The target is a bacterial WYL domain-containing protein, or possibly a single domain of it. The binding site spans several strands, their neighbouring loops and a short helical stretch, and mixes hydrophobic side chains with charged ones.

Target sequence: MLDVVAFEPAGDRRWRFPVAALELENSRSDDRVAYSLWKVLCVRAALRVVFCYRRDATEGVALVRHLTDHVVRPMGIVERSNLGGETLLVVGSRDEAATFPYGFFKEWRLDPNTGRFARG

The starting design is a 71-residue minibinder: KKKPKKFKVKIFKDEDEMIEDLEKNGDKIDPDATFYVVIDGKFKPPPGSSKSELKGLIKFIKYLIIKYLYN

A model of the two together, with the target as the first chain:
Amino acid sequence: MLDVVAFEPAGDRRWRFPVAALELENSRSDDRVAYSLWKVLCVRAALRVVFCYRRDATEGVALVRHLTDHVVRPMGIVERSNLGGETLLVVGSRDEAATFPYGFFKEWRLDPNTGRFARG
Amino acid sequence: KKKPKKFKVKIFKDEDEMIEDLEKNGDKIDPDATFYVVIDGKFKPPPGSSKSELKGLIKFIKYLIIKYLYN
């Protein structure tokens, strides 16, 4: 189940598909974050986001590398290219809590061509 | 695309409440709202739970939507 969805306004249509799908993952387990990333990658949305948290920026980079190696790179190049939309990892650094939310969160944007995340 | 004017945020305790709201209000679109943002009420945002942290998280979600969908 997705934690957050966003819908565009619609005229007279009743059923809407989300324009954004976001998962909020509090676990320190890399595998739990990987599952959350896999979930949002299964959704056709214009924006997919996983929020996750680590002690500091160094642990955040290690997490991003783990997710790259275990979730994104195992996808075929064609499947990545056909994802469409934007996919983000948003990693909060607990040692930077004073800058919440804008400094605290580091945004990593998926490049589907390389299968890597880059700071956004 | 044009920048959204207003976000409507609804927080439901579970999926059943969300579905009920969509069934009841799905054809009564608020003309001033750009997005409906729905949050599962079982969520616990880190670092630790507080209402001010939830408000900051919602603000950041709006920021991401604007930044990555509307440039």
């Amino acid at each position: 189940m997705l934690d957050v969805v966003a819908f565009e306004p619609a005229g007279d249509r009743r059923w809407r598909f989300p324009v954004a799908a976001l998962e909020l993952e509090n676990s320190r387990s890399d595998d739990r974050v990987a599952y959350s990333l896999w979930k949002v990658l299964c959704v056709r949305a214009a924006l997919r986001v996983v929020f996750c948290y680590r002690r500091d920026a160094t642990e955040g980079v290690a997490l991003v590398r783990h997710l790259t190696d275990h979730v994104v790179r195992p996808m075929g190049i064609v499947e990545r290219s056909n994802l469409g939309g934007e996919t983000l990892l948003v990693v909060g650094s607990r040692d930077e809590a004073a800058t919440f939310p804008y400094g605290f969160f580091k945004e990593w944007r998926l490049d589907p061509n390389t299968g890597r995340f880059a700071r956004g | 695309k044009k920048k959204p004017k207003k976000f409507k945020v609804k927080i439901f305790k579970d999926e059943d409440e969300m579905i009920e709201d969509l069934e009841k209000n799905g054809d009564k679109i608020d003309p001033d709202a750009t997005f409906y943002v729905v949050i599962d009420g079982k969520f616990k945002p880190p670092p630790g739970s507080s209402k001010s942290e939830l408000k900051g998280l919602i603000k950041f979600i709006k920021y991401l939507i604007i930044k990555y969908l509307y440039n």

Nothing here has been tested at the bench: structures and effects on binding all come from computation. Each round makes substitutions in the parent sequence, the best design so far, and is judged against it.

## Round 1: positions 46 and 60

What happens when we change the binder's proline 46 to isoleucine and phenylalanine 60 to tyrosine?

Prediction: Affinity is about the same. Binder Phe60, on the second helix, lies against target Phe51, Val90, Pro101, Tyr102, Phe105 and Glu107. Tyrosine keeps most of this, losing Val90 but hydrogen bonding to Glu107. In the binder's loop, Ile46 stays on target Tyr53 and trades Asn26 for Phe100.

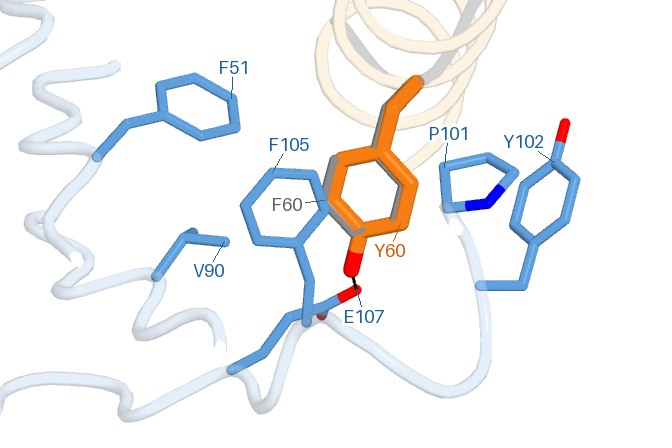
Phenylalanine 60 to tyrosine near target Phe51, Tyr102 and Glu107, with the old side chain gray, the new one orange and target residues blue. Only one of the repeated predictions is pictured each time, with dashes for its possible hydrogen bonds; the discussion ignores those that don't recur across predictions.

## Round 2: positions 36 and 47

How does the binder fare on changing tyrosine 36 to glutamate and proline 47 to isoleucine?

Prediction: The pair is tolerated, without a gain. On the binder's second strand, Glu36 replaces packing against target Phe7 with a backbone hydrogen bond to it and a salt bridge to Arg16. Binder Pro47 only grazes target Phe104, and isoleucine finds no lasting partner here.

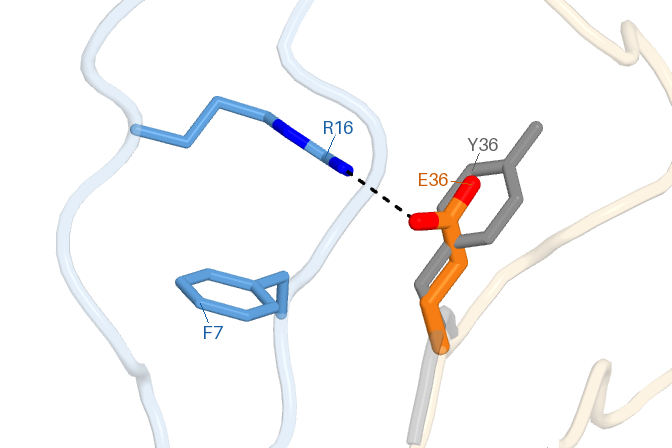
Tyrosine 36 to glutamate, with target Phe7 and Arg16.

## Round 3: positions 22 and 60

What about changing the binder's leucine 22 to proline and phenylalanine 60 to leucine?

Prediction: These substitutions destabilize the complex. Leu60 keeps target Phe51, Tyr102 and Phe105 but loses Val90, Pro101 and Glu107, and binder Tyr63 also lets go of Glu107. Leucine may underfill the pocket. Proline could also disturb the binder's first helix, where Leu22 only brushes target Arg14.

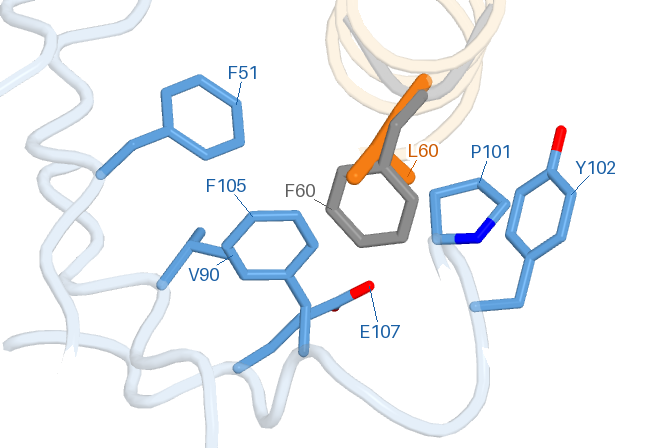
Phenylalanine 60 to leucine, with target Phe51, Val90, Pro101, Tyr102, Phe105 and Glu107.

## Round 4: positions 35 and 68

What follows from changing the binder's phenylalanine 35 to tryptophan and tyrosine 68 to arginine?

Prediction: Affinity holds level. Trp35 adds target Glu8 and Pro9 to its contacts with Phe7 and Val19. Like tyrosine, Arg68 reaches target Leu47 and Leu88, and it turns a hydrogen bond with Glu107 into a salt bridge while bonding to the Gly120 backbone. Positive charge near target Arg109, and binder Tyr63 losing Glu107, may offset these gains.

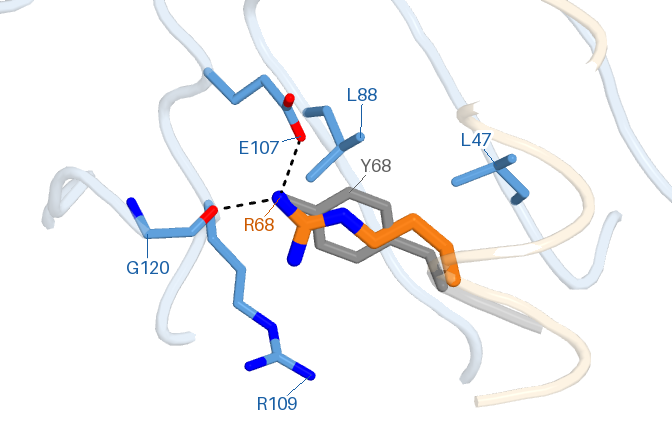
Tyrosine 68 to arginine, with target Leu47, Leu88, Glu107, Arg109 and Gly120.

## Round 5: positions 37 and 68

And if we change the binder's valine 37 to threonine and tyrosine 68 to serine?

Prediction: The pair is damaging. The model cannot place the binder reliably, so the new contacts are unknown. Serine is probably too short to span target Leu47, Leu88 and Glu107 as tyrosine and arginine do, while threonine adds polarity where valine meets target Val4.

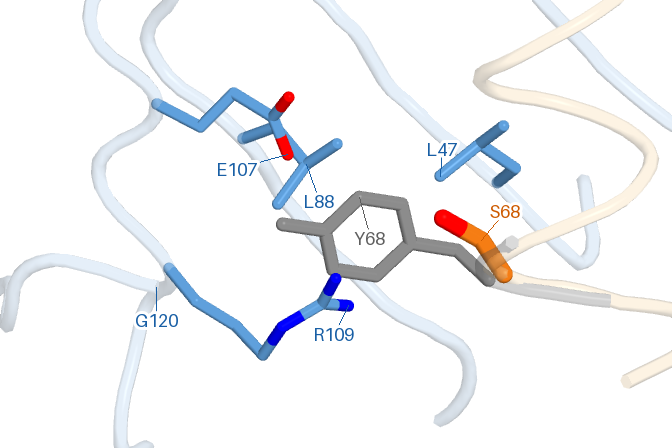
Tyrosine 68 to serine, with target Leu47, Leu88, Glu107 and Arg109.

## Round 6: positions 37 and 44

What comes of changing the binder's valine 37 to isoleucine and lysine 44 to arginine?

Prediction: Both are tolerated, with little net effect. Ile37 swaps one small hydrophobic partner, target Val4, for another, Ala6. Position 44 hydrogen bonds to target Asn26 through its backbone, which arginine does just as lysine did.

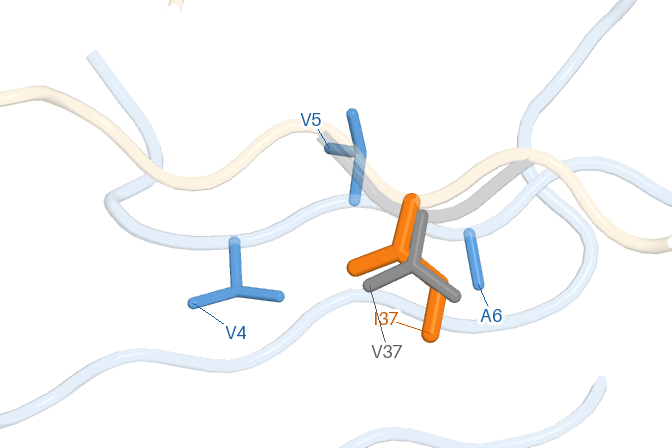
Valine 37 to isoleucine, with target Val4, Val5 and Ala6.

## Round 7: positions 39 and 45

How does the complex respond to changing binder isoleucine 39 to phenylalanine and proline 45 to phenylalanine?

Prediction: Its stability is essentially unchanged. Ile39 skims target Asp3 and Val4, whereas the larger ring rests on Val4 and Leu24. Phe45 gains a backbone hydrogen bond to target Asn26. The contacts do not explain why these additions bring no benefit.

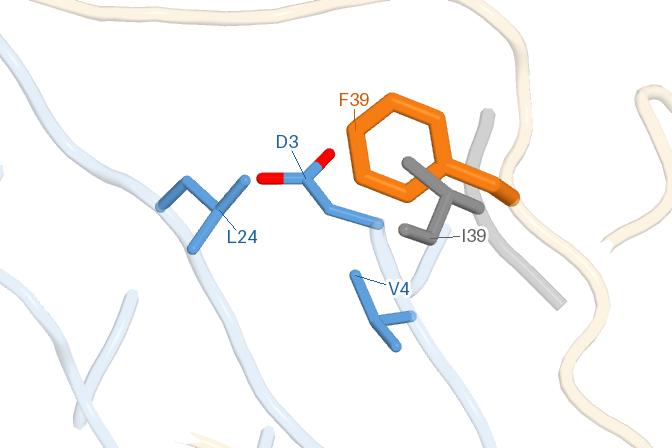
Isoleucine 39 to phenylalanine, with target Asp3, Val4 and Leu24.

## Round 8: positions 27, 29 and 57

What if we change the binder's aspartate 27 to leucine, isoleucine 29 to valine and leucine 57 to methionine?

Prediction: Affinity stays roughly where it was. Flexible Met57 keeps target Phe51 and Phe105 and adds Leu24 and Phe100. Leu27 replaces a salt bridge to target Arg14 with simple packing, and position 29 remains marginal. Gains and losses may cancel.

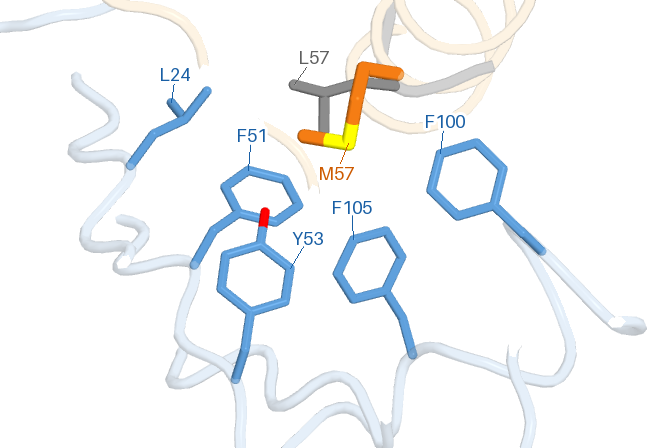
Leucine 57 to methionine, with target Leu24, Phe51, Phe100 and Phe105.

## Round 9: positions 33 and 43

What is the effect of changing the binder's alanine 33 to lysine and phenylalanine 43 to tyrosine?

Prediction: The substitutions are neutral for binding. Both sit in loops. Tyr43 leans on target Leu24 as phenylalanine did, with no new hydrogen bond, and Lys33 loses only a glancing contact with target Pro9.

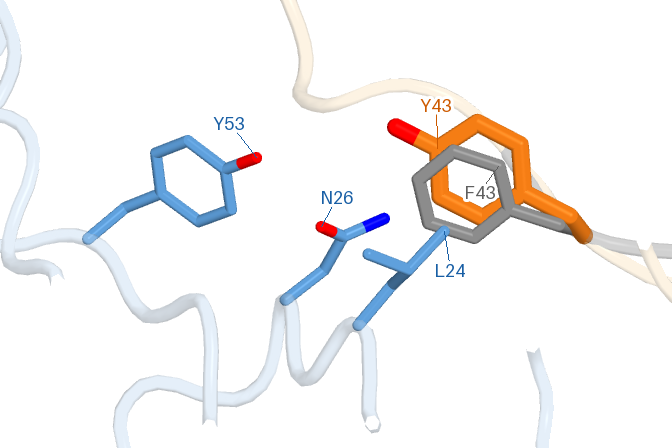
Phenylalanine 43 to tyrosine, with target Leu24, Asn26 and Tyr53.

## Round 10: positions 47 and 53

What happens on changing the binder's proline 47 to isoleucine and glutamate 53 to phenylalanine?

Prediction: Together they stabilize the complex. Both old residues hardly reach the target. Now Ile47 contacts target Ala97, Phe100 and Phe104, while Phe53, on the second helix, meets target Tyr53, Phe100 and Phe105. This aromatic patch probably suits hydrophobic groups better than a carboxylate. Ile47 found no partner in round 2, so it may depend on Phe53. This design becomes the parent sequence.

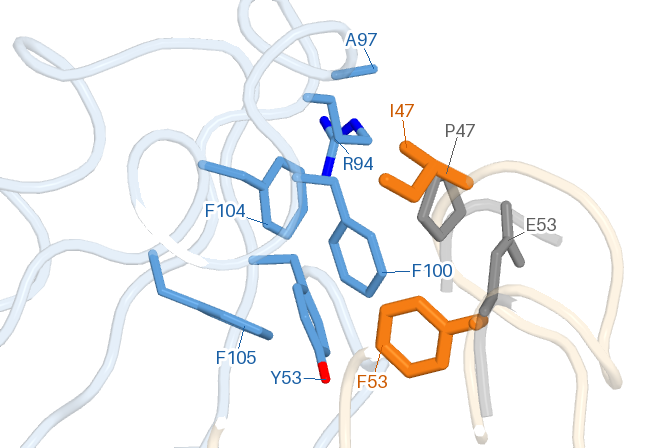
Proline 47 to isoleucine and glutamate 53 to phenylalanine, with target Tyr53, Ala97, Phe100, Phe104 and Phe105.

## Round 11: positions 44 and 46

How about changing the binder's lysine 44 to tyrosine and proline 46 to tryptophan?

Prediction: Affinity is lower. Tyr44 touches target Asn26 but loses the backbone hydrogen bond. Trp46 extends beyond target Tyr53 to Arg94 and Phe104, while binder Phe53 loses target Tyr53 and Phe105. Isoleucine was tolerated at 46, so the bulkier ring may be crowding its neighbour.

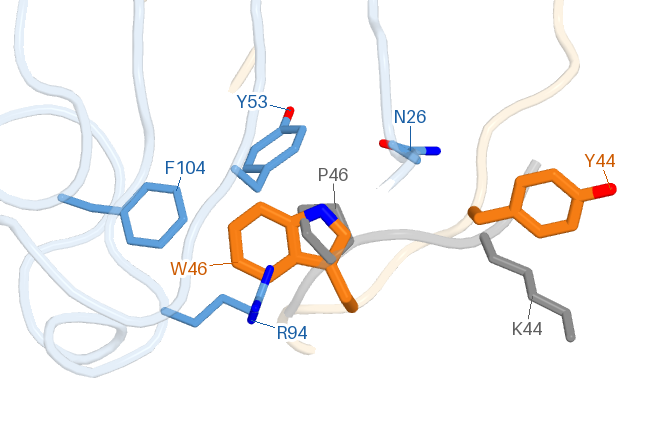
Proline 46 to tryptophan and lysine 44 to tyrosine, with target Asn26, Tyr53, Arg94 and Phe104.

## Round 12: positions 18 and 43

What results from changing the binder's methionine 18 to tyrosine and phenylalanine 43 to methionine?

Prediction: The pair is advantageous. Phe43 lost its hold on target Leu24 in round 10, and methionine restores that contact, perhaps through its flexibility. On the first helix, position 18 merely shifts a faint contact from target Val5 to Phe7. Neither is tested alone, and both join the parent sequence.

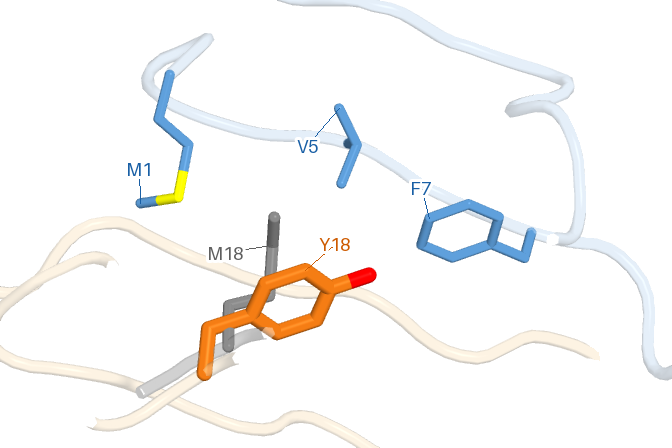
Methionine 18 to tyrosine, with target Met1, Val5 and Phe7.

## Round 13: positions 18 and 36

What if we change the binder's tyrosine 18 to aspartate and tyrosine 36 to aspartate?

Prediction: The complex is destabilized. Asp36 keeps the backbone bond to target Phe7 and trades packing on it for a salt bridge with Arg16, much like the tolerated Glu36. Asp18 loses touch with the target, and first-helix contacts with target Met1 and Trp15 disappear. Charge at 18 may unsettle that helix, though the cause is not isolated.

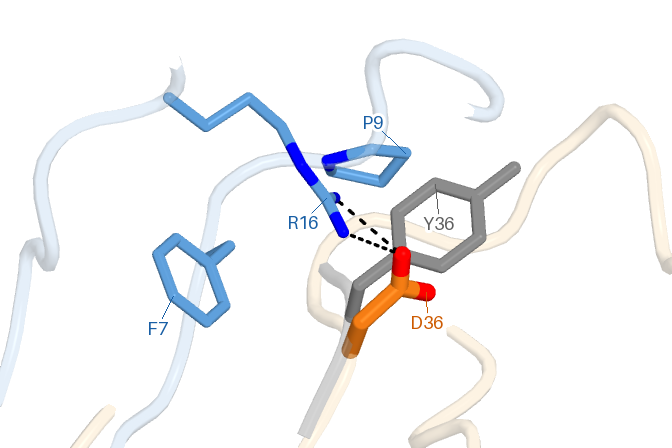
Tyrosine 36 to aspartate, with target Phe7, Pro9 and Arg16.

## Round 14: positions 53 and 69

How does the binder respond to changing phenylalanine 53 to lysine and leucine 69 to valine?

Prediction: Affinity is much lower. Lys53 keeps target Phe100 but loses target Tyr53, and returns a charge to the aromatic patch. Val69 retains leucine's partners, target Val19, Ala46 and Leu47, but is shorter and less suited to a helix. Either could contribute.

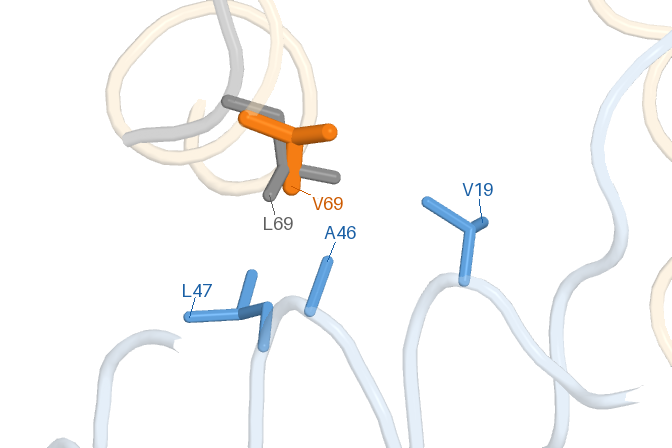
Leucine 69 to valine, with target Val19, Ala46 and Leu47.

## Round 15: positions 35 and 60

What follows when we change the binder's phenylalanine 35 to glutamate and phenylalanine 60 to aspartate?

Prediction: The combination is severely damaging. Of the pocket that held Phe60, aspartate touches only target Phe105, and a negative charge in these hydrophobic surroundings, near Glu107, is probably costly. Glu35 gives up target Glu8 and Val19 for a backbone bond to Phe7 and a salt bridge to Arg16.

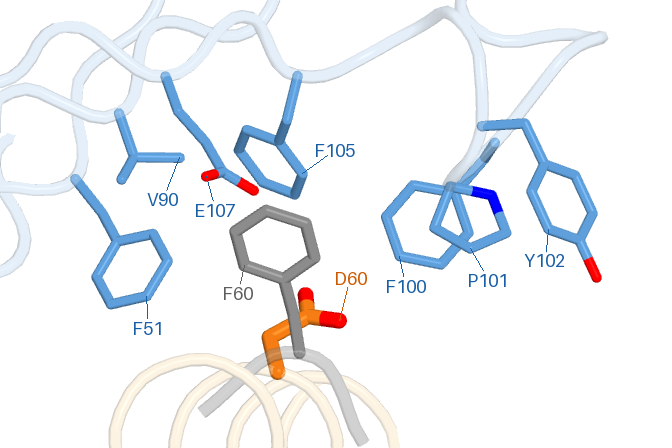
Phenylalanine 60 to aspartate, with target Phe51, Val90, Tyr102, Phe105 and Glu107.

## Round 16: positions 34, 35 and 39

What comes of changing the binder's threonine 34 to methionine, phenylalanine 35 to glutamine and isoleucine 39 to phenylalanine?

Prediction: Affinity is higher. Met34 settles on target Phe7 and Glu8, which threonine only brushed. Gln35 leaves target Glu8 and Val19 for Phe7, and Phe39 moves from Val4 to Met1 and Asp3. Backbone hydrogen bonds now join binder Gln35, Val37 and Phe39 to target Phe7, Val5 and Asp3 respectively, suggesting better strand pairing. Phe39 brought no gain in round 7, so context may matter. All three enter the parent sequence.

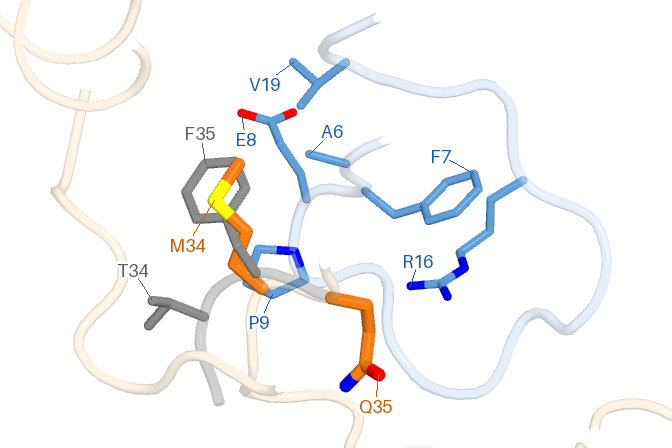
Phenylalanine 35 to glutamine and threonine 34 to methionine, with target Phe7, Glu8, Pro9 and Val19.

## Round 17: positions 36 and 62

What happens when we change the binder's tyrosine 36 to isoleucine and lysine 62 to isoleucine?

Prediction: The substitutions stabilize the complex, though the contacts do not show why. Position 36 only grazes the target strand around Val5 and Ala6, and position 62, on the second helix, has no lasting target contact before or after. Isoleucine may help by supporting the binder's own fold. Both are kept.

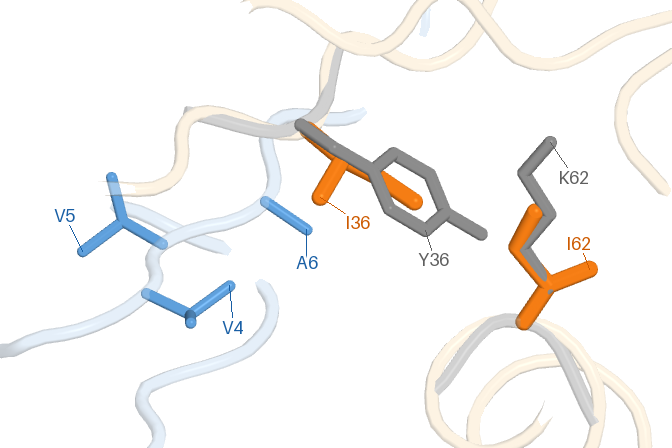
Tyrosine 36 to isoleucine and lysine 62 to isoleucine, with target Val4, Val5 and Ala6.

## What this target wants

The best design carries the substitutions from rounds 10, 12, 16 and 17: KKKPKKFKVKIFKDEDEYIEDLEKNGDKIDPDAMQIVVFDGKMKPPIGSSKSFLKGLIKFIIYLIIKYLYN

Its predicted affinity is much higher than that of the starting design, and its interface is modelled with confidence.

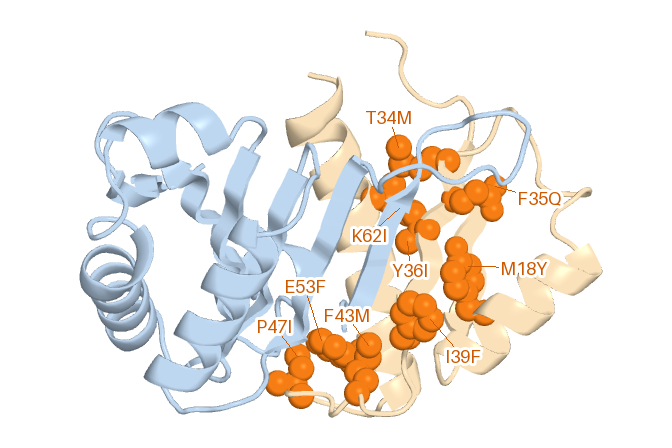
The final complex, with the target pale blue, the binder pale orange and side chains that differ from the start as orange spheres.

The predictions favor a hydrophobic helix face built around an aromatic ring at binder position 60, in the pocket lined by target Phe51, Tyr102 and Phe105. Binder Leu57, Ile61, Leu64 and Leu69 extend that face, while Tyr63, Lys67 and a long side chain at 68 offer polar bonds to target Glu107.

They also favor hydrophobic residues at binder 47 and 53 against the patch around target Phe100, methionine at 43 against target Leu24, and a strand whose positions 35, 37 and 39 pair with the target's backbone.

Since substitutions always come in groups, the warnings are inferences. The predictions argue against charge at binder 18, 53 or 60, a smaller side chain at 60 or 68, proline in the first helix, and large rings at 44 and 46 together.